Client: The target is a histidine kinase from Actinomadura: MTQDQALQEQHPPREQALPEQVAREQEAPREQAPREQEGAPGRVRGILTALDTLADQAEITMKTLRGGLDDLPLSGVVDALELLMHNVEVLHQMVSAVNERAAQIREREVTERPAGAALETMDSALVTLGYGQETAMSIHRLLSLGRRELVLVDEGEV

The starting minibinder is: MNEEFARELEELMEELEDAFDVFMETRTRADFEEYVRAKDEFFDLLEDNFEDYRAYSRSDGGEALFRLFFRVL

Modelled complex:
């Protein structure tokens, strides 16, 4: 590719031969808006949109749950708790990933600036975020213990 | 009541509460990690000994256990 690609905009049905690869100054005004949207800024927007969509779906789910709550038997409560535990686990994983990225950014700041109020504020924030992450794990573990007790009731063990 | 379980649980409850108090005072990464370690051991004991946990929760010790849940989790 080197060839070319540039010329490159006319991708034929078979697309891609000959050319010389290197210098694709062929073309073409390169910075099309769609192309910039697919780069790093587009990937960030994609992440934020996905998280926003998740929140919208959670609101819809809450309305469905509230609307059918009176019909939910004990076995349904047990099943719902298992599904909620899975949702908490995924939430924990998402929080952990975002917190890990924050920690990576903090490590970069150490190499680019000396200690100071900004780095101290980042350190404080990372501790607080870590506690929030662990609180999600505590929720999961408590739901698990409570669900196990309800299973005993549902199965007639008690 | 499984008295060996009760003794182990009460030791882990004390360790967890102490680790939480230290973390809340210092707010350091090292003390946070100790809190997490203590919490994991505490829950592992409950999960691995579920029937003993149920018995303990209904005993005289159960009130302290549930107050701990509220206080440090």
């Amino acid at each position: 590719m080197t060839q070319d690609q540039a010329l490159q905009e006319q991708h034929p049905p078979r697309e891609q031969a000959l050319p010389e690869q290197v210098a694709r100054e062929q073309e073409a005004p390169r910075e099309q808006a769609p192309r910039e949207q697919e780069g790093a800024p587009g990937r960030v927007r994609g992440i934020l949109t996905a998280l926003d969509t998740l929140a919208d779906q959670a609101e819809i789910t809450m309305k469905t749950l509230r609307g059918g709550l009176d019909d939910l038997p004990l076995s349904g409560v047990v099943d719902a708790l298992e599904l909620l535990m899975h949702n908490v686990e995924v939430l924990h994983q998402m929080v952990s990933a975002v917190n890990e990225r924050a920690a990576q950014i903090r490590e970069r700041e150490v190499t680019e600036r000396p200690a100071g109020a900004a780095l101290e504020t980042m350190d404080s924030a990372l501790v607080t975020l870590g506690y929030g992450q662990e609180t999600a794990m505590s929720i999961h573990r408590l739901l698990s213990l409570g669900r196990r007790e309800l299973v005993l009731v549902d199965e007639g063990e008690v | 009541m499984n008295e060996e379980f009760a003794r182990e649980l009460e030791e882990l409850m004390e360790e967890l509460e102490d680790a939480f108090d230290v973390f809340m005072e210092t707010r350091t990464r090292a003390d946070f990690e100790e809190y997490v370690r203590a919490k994991d051991e505490f829950f592992d004991l409950l999960e691995d000994n579920f029937e003993d946990y149920r018995a303990y929760s209904r005993s005289d010790g159960g009130e302290a256990l549930f107050r701990l849940f509220f206080r440090v989790l």

Consultant: However plausible they seem, the structures and binding effects here are predictions, not measurements.

Client: In the first round, what does the binder replacement p.Asp40Asn do to binding?

Consultant: Predicted binding is essentially unaltered, so the starting design remains our baseline. Asp40, in the binder's second helix, forms a salt bridge with target Arg141 but sits near the like charge of target Glu134. Neutral asparagine hydrogen-bonds to Arg141 instead, so lost attraction and relieved repulsion may cancel.

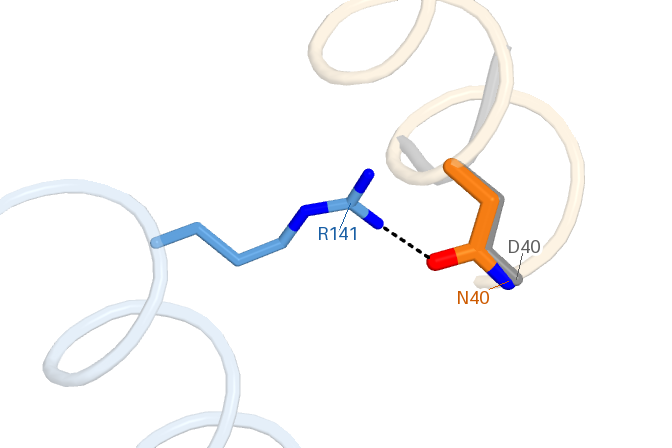
The p.Asp40Asn site beside target Arg141, with the old side chain gray, the new one orange and the target blue. These views use one predicted model apiece and draw its polar contacts as dashes; the text follows the consensus of the predictions, so the two can differ.

Client: How does p.Leu46Phe with p.Phe50Lys, p.Arg58Glu and p.Phe69Asn stack up against the baseline?

Consultant: Far behind it in the predictions. In the baseline, binder Leu46 and Phe50 rest against target Leu145, and binder Phe69 against target Leu142, while binder Arg58 has no stable partner. Disrupting that hydrophobic cover may be costly, but the variant cannot be placed reliably, and no single replacement can be blamed.

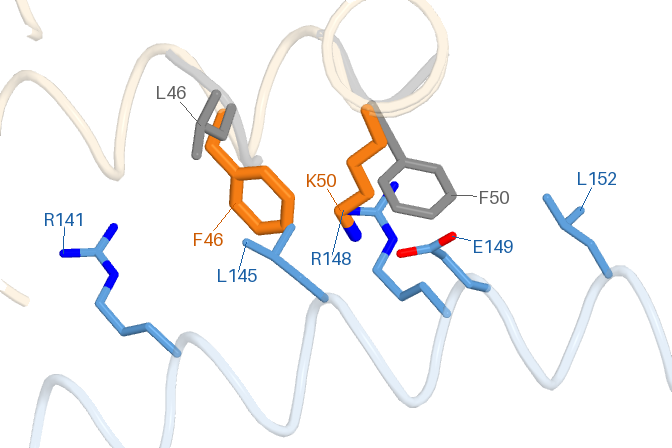
The p.Phe50Lys and p.Leu46Phe sites, laid onto the earlier pose, near target Arg141, Leu145, Arg148, Glu149 and Leu152.

Client: Does combining p.Phe20Trp, p.Phe50Ser, p.Glu51Pro and p.Arg54Met favour or disfavour binding?

Consultant: It strongly disfavours predicted binding. Binder Phe50 and Arg54 originally lie against target Leu152, while binder Phe20 and Glu51 only graze the target. Serine removes a large nonpolar surface and proline could distort the third helix, though without a dependable bound structure these remain guesses.

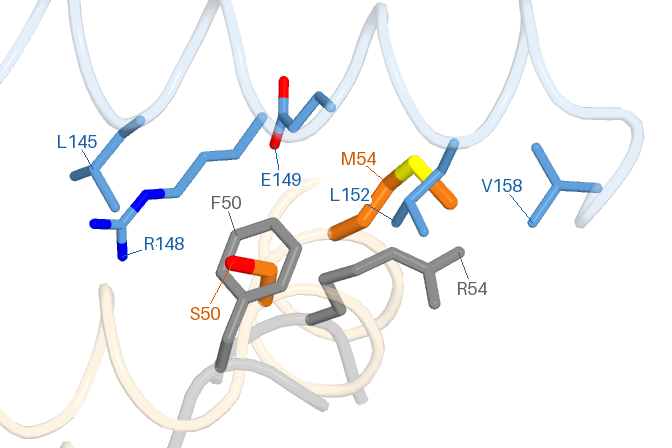
The p.Arg54Met and p.Phe50Ser sites with target Leu145, Arg148, Glu149 and Leu152.

Client: Take p.Arg27Phe. Would it bind more poorly than the baseline, as my colleague thinks, or not?

Consultant: No, it is predicted to bind more strongly, and it becomes the baseline. Arg27, in a binder loop, only brushes target Val127 and Thr128, whereas phenylalanine settles against both. Their methyl groups probably suit a nonpolar ring better than a charged side chain.

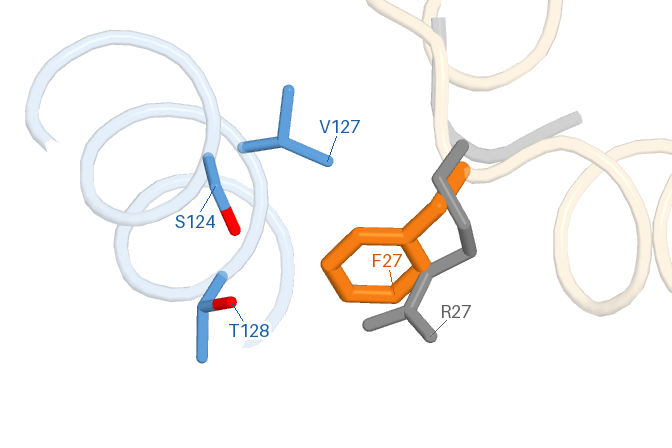
The p.Arg27Phe site with target Ser124, Val127 and Thr128.

Client: Summarise the consequence of p.Phe32Leu.

Consultant: Enhanced binding is predicted, and the replacement is carried forward. In the second helix, leucine keeps the ring's contacts with target Gly130 and Tyr131 but drops the one with Glu134. A smaller side chain may fit here without crowding that acidic residue.

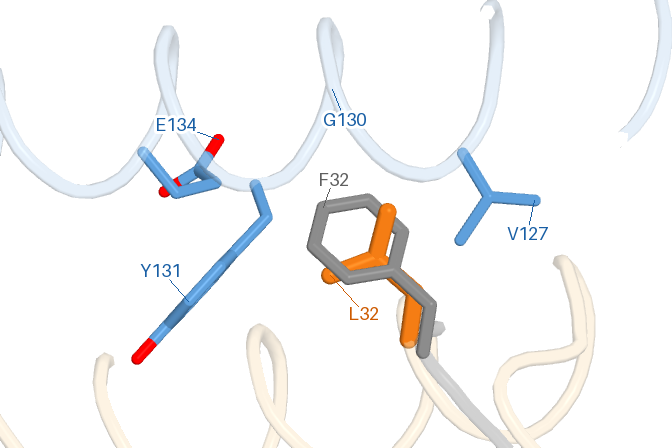
The p.Phe32Leu site with target Val127, Gly130, Tyr131 and Glu134.

Client: How does p.Asp40Asn compare on this updated baseline?

Consultant: Roughly level in predicted binding, so it is not kept. Again a hydrogen bond replaces the salt bridge to target Arg141, suggesting that this position does not need a charge.

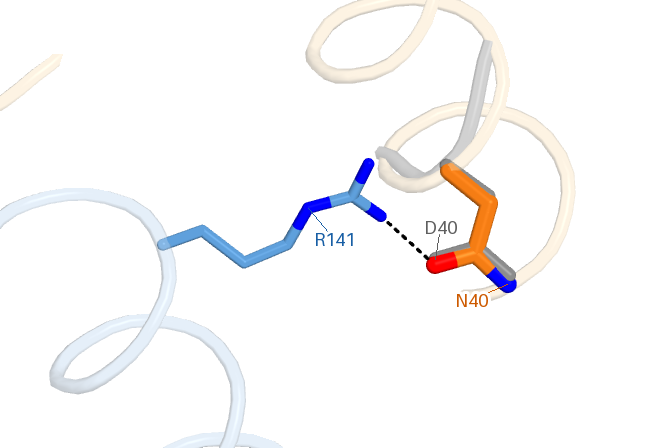
The p.Asp40Asn site facing target Arg141.

Client: Comment on whether p.Glu47Arg helps or hinders binding.

Consultant: It greatly hinders modelled binding. Both residues, in the binder's second helix, make a backbone hydrogen bond with target Arg148, but only glutamate pairs with the charge of target Arg141. The reversal probably turns attraction into repulsion.

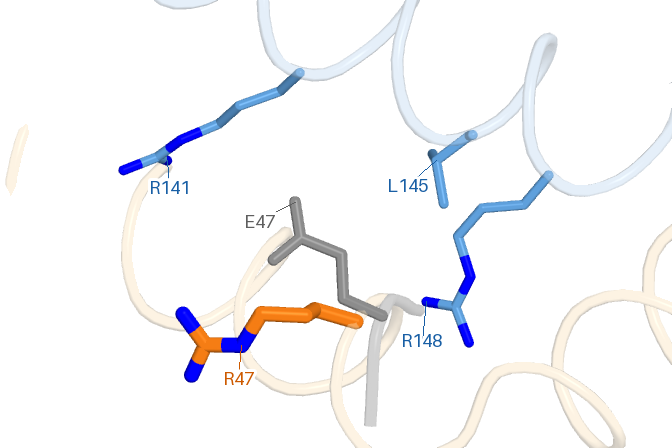
The p.Glu47Arg site with target Arg141, Leu145 and Arg148.

Client: For p.Met24His, my colleague guesses poorer binding. What is your opinion?

Consultant: Predicted binding is comparable, and the baseline stands. Met24, in the binder's first helix, leans on target Tyr131. Histidine does likewise and adds a hydrogen bond, whose benefit may be offset by the cost of taking a polar ring out of water.

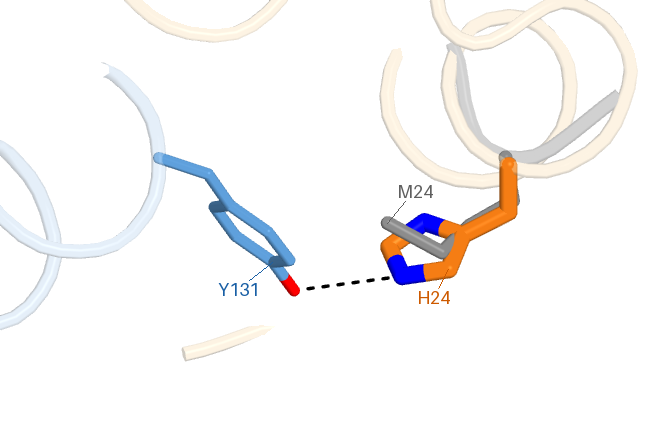
The p.Met24His site beside target Tyr131.

Client: What is the effect of p.Phe69Leu?

Consultant: Computed binding is about unchanged, so phenylalanine stays. From the binder's fourth helix, the ring meets target Leu142, which leucine scarcely reaches. That contact appears to contribute little.

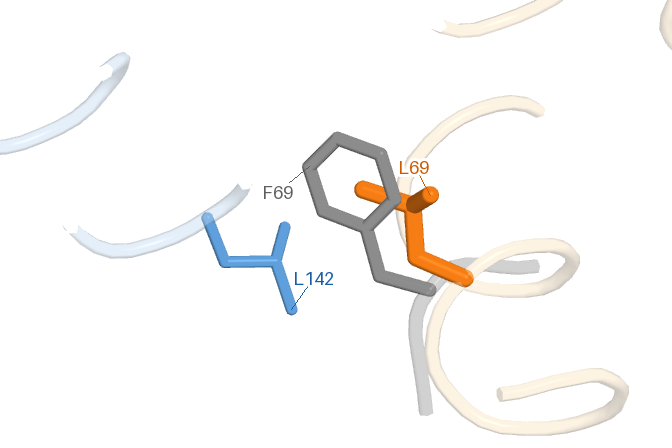
The p.Phe69Leu site beside target Leu142.

Client: Where does a round with p.Thr28Val, p.Leu32Phe, p.Asp44Tyr and p.Phe69Thr stand?

Consultant: Far behind the baseline, by prediction. Binder Asp44 loses its salt bridge to target Arg141, and positions 28 and 69 are left without stable contacts, although binder Phe70 now meets target Leu142. Position 32 also regains the less favoured ring. That reversal and the lost charge pair are plausible causes, but their shares cannot be separated.

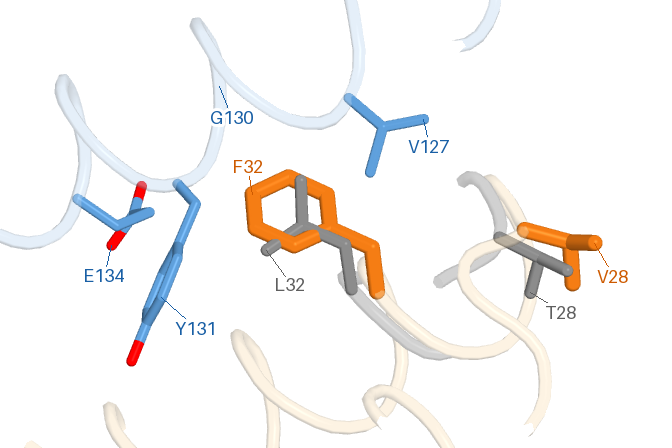
The p.Leu32Phe and p.Thr28Val sites with target Val127, Gly130, Tyr131 and Glu134.

Client: Does p.Phe50Gln work for or against binding?

Consultant: Heavily against predicted binding. Phe50, in the binder's third helix, spans target Leu145, Arg148, Glu149 and Leu152. Glutamine retains only Arg148, and a new hydrogen bond from binder Tyr53 to target Glu149 does not compensate. This lone replacement suggests that the patch needs a broad hydrophobic side chain.

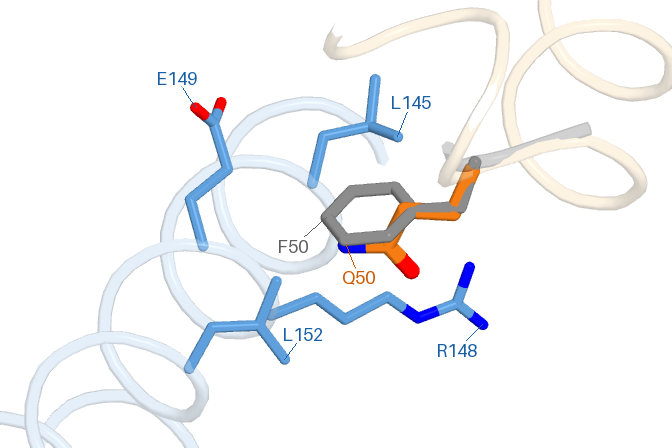
The p.Phe50Gln site with target Leu145, Arg148, Glu149 and Leu152.

Client: Would p.Leu32Met weaken binding, as my colleague supposes, or do you see it differently?

Consultant: Binding is expected to be comparable, and leucine stays. Methionine keeps the contact with target Gly130 while losing that with Tyr131. Either aliphatic side chain seems acceptable here.

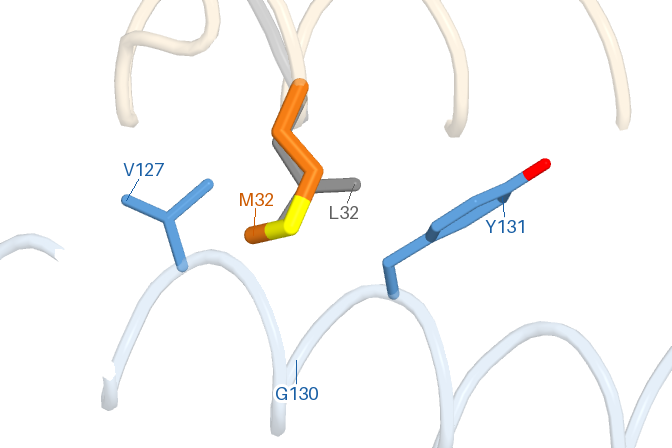
The p.Leu32Met site with target Val127, Gly130 and Tyr131.

Client: Sum up p.Glu17Ala, p.Tyr35Trp, p.Val36Ala and p.Asp40Asn together.

Consultant: Predicted binding is enhanced, and all four enter the baseline. In the binder's second helix, the larger Trp35 keeps tyrosine's contact with target Tyr131 and extends to Glu134. Binder Ala36 still touches that glutamate, Asn40 hydrogen-bonds to both it and target Arg141, and position 17 has no lasting contact either way.

Elsewhere, binder Phe43 gains target Ser138 and binder Tyr53 hydrogen-bonds to target Glu149, while binder Phe69 and Leu73 give up their packing against target Leu142. Alanine may make room for tryptophan, but the credit belongs to the set.

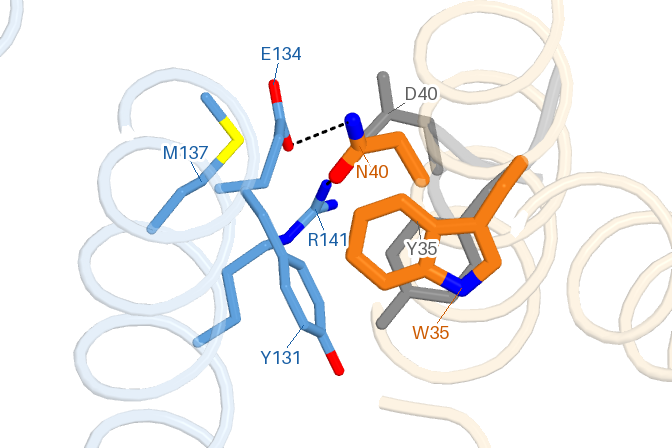
The p.Asp40Asn and p.Tyr35Trp sites with target Tyr131, Glu134, Met137 and Arg141.

Client: How do p.Phe27Met, p.Thr28Ile, p.Phe50Met and p.Arg58Lys jointly measure up?

Consultant: They fall far behind the baseline in modelled binding. Binder Met27 loses target Thr128 and only skims Val127, while binder Met50 keeps target Leu145 and Arg148 but loses Glu149. Contacts at 28 and 58 remain marginal or absent, and binder Asn40 loses its bond to target Glu134. Flexible methionines may be poor substitutes for flat rings, though neither is tested alone.

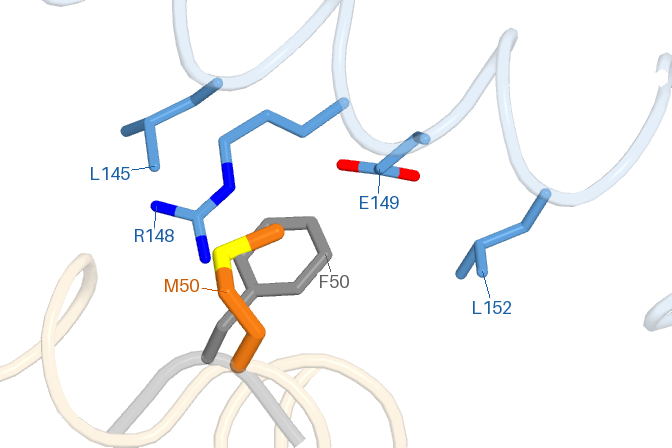
The p.Phe50Met site with target Leu145, Arg148, Glu149 and Leu152.

Client: Is p.Phe27Gln favourable or unfavourable?

Consultant: Unfavourable for predicted binding. The binder loop gives up its packing against target Val127 and Thr128, leaving a glancing touch on the valine, and binder Asn40 again loses target Glu134. Like the original arginine, glutamine is probably too polar for this spot.

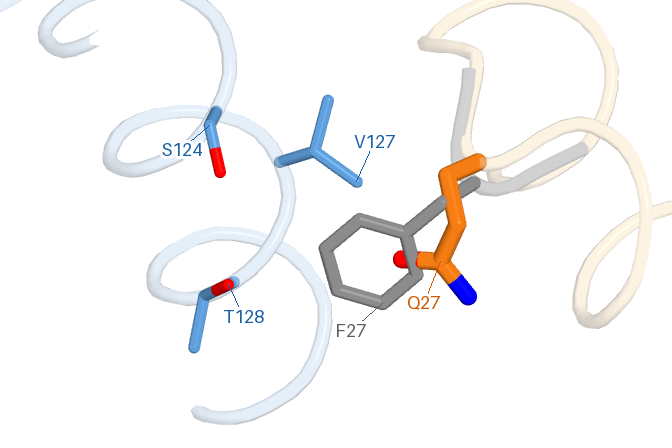
The p.Phe27Gln site with target Ser124, Val127 and Thr128.

Client: For p.Tyr53Asp, my colleague guesses weaker binding. What is your view?

Consultant: The predictions agree, by a wide margin. Tyr53, in the binder's third helix, covers target Leu145 and hydrogen-bonds to Glu149. Aspartate is shorter and could repel that glutamate, but no reliable bound arrangement emerges to support this.

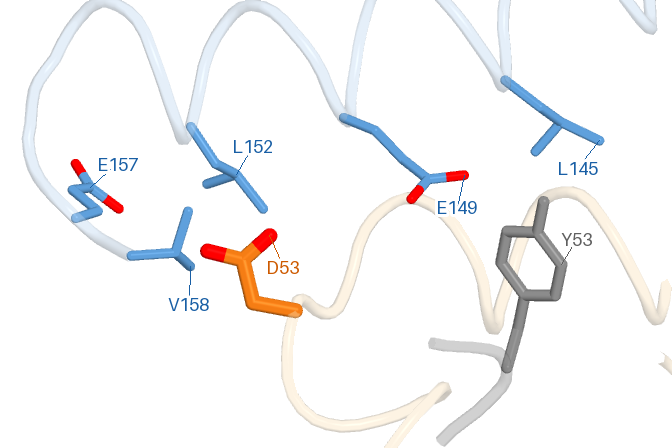
The p.Tyr53Asp site, laid onto the earlier pose, near target Leu145, Glu149 and Leu152.

Client: What follows from combining p.Phe27Arg, p.Trp35Tyr, p.Ala36Val and p.Leu73Ala?

Consultant: Greatly reduced binding is predicted. Three replacements restore starting residues, giving up the loop's packing against target Val127 and Thr128 and position 35's reach to target Glu134. At the binder's end, position 73 loses its backbone hydrogen bond with target Tyr131 and makes only faint contacts. Binder Phe69 regains target Leu142, but undoing earlier gains probably outweighs that. The effect of Ala73 alone is unknown.

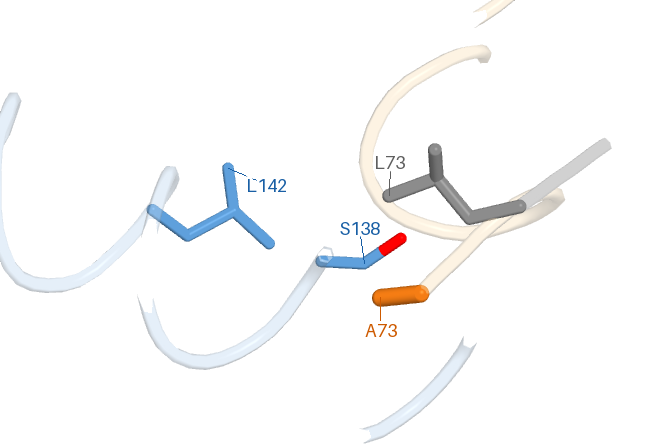
The p.Leu73Ala site with target Ser138 and Leu142.

Client: Which design comes out best overall?

Consultant: The one carrying p.Glu17Ala, p.Arg27Phe, p.Phe32Leu, p.Tyr35Trp, p.Val36Ala and p.Asp40Asn. Its interface is modelled with confidence, and it is predicted to bind far better than the start. Its sequence is: MNEEFARELEELMEELADAFDVFMETFTRADLEEWARAKNEFFDLLEDNFEDYRAYSRSDGGEALFRLFFRVL

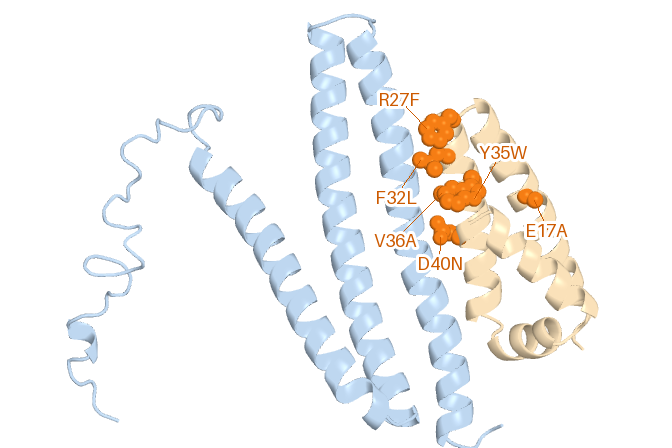
The whole final complex, with the target pale blue, the binder pale orange and side chains that differ from the start as orange spheres.

Client: So what does this target want from a binder?

Consultant: The predictions favour hydrophobic cover at both ends of a helical stretch, with polar partners between. Around target Val127 to Tyr131, they favour phenylalanine at binder position 27 and leucine or methionine at 32, alongside Phe23. Binder Trp35 and Ala36 are supported only as part of a group.

In the middle, binder Lys39 pairs with target Glu134, and binder Phe43 and Leu46 cover target Leu145, though none is varied alone. Target Arg141 is met by the binder's acidic Asp44 and Glu47, with the clearer evidence for Glu47, while position 40 can be neutral. Around target Leu145 and Glu149, the binder's aromatic Phe50 and Tyr53 are strongly favoured.

Binder position 24 tolerates histidine, and 69 tolerates leucine. The predictions argue against a positive charge at 47, polar side chains in place of the rings at 27 and 50, aspartate at 53, and a return to phenylalanine at 32.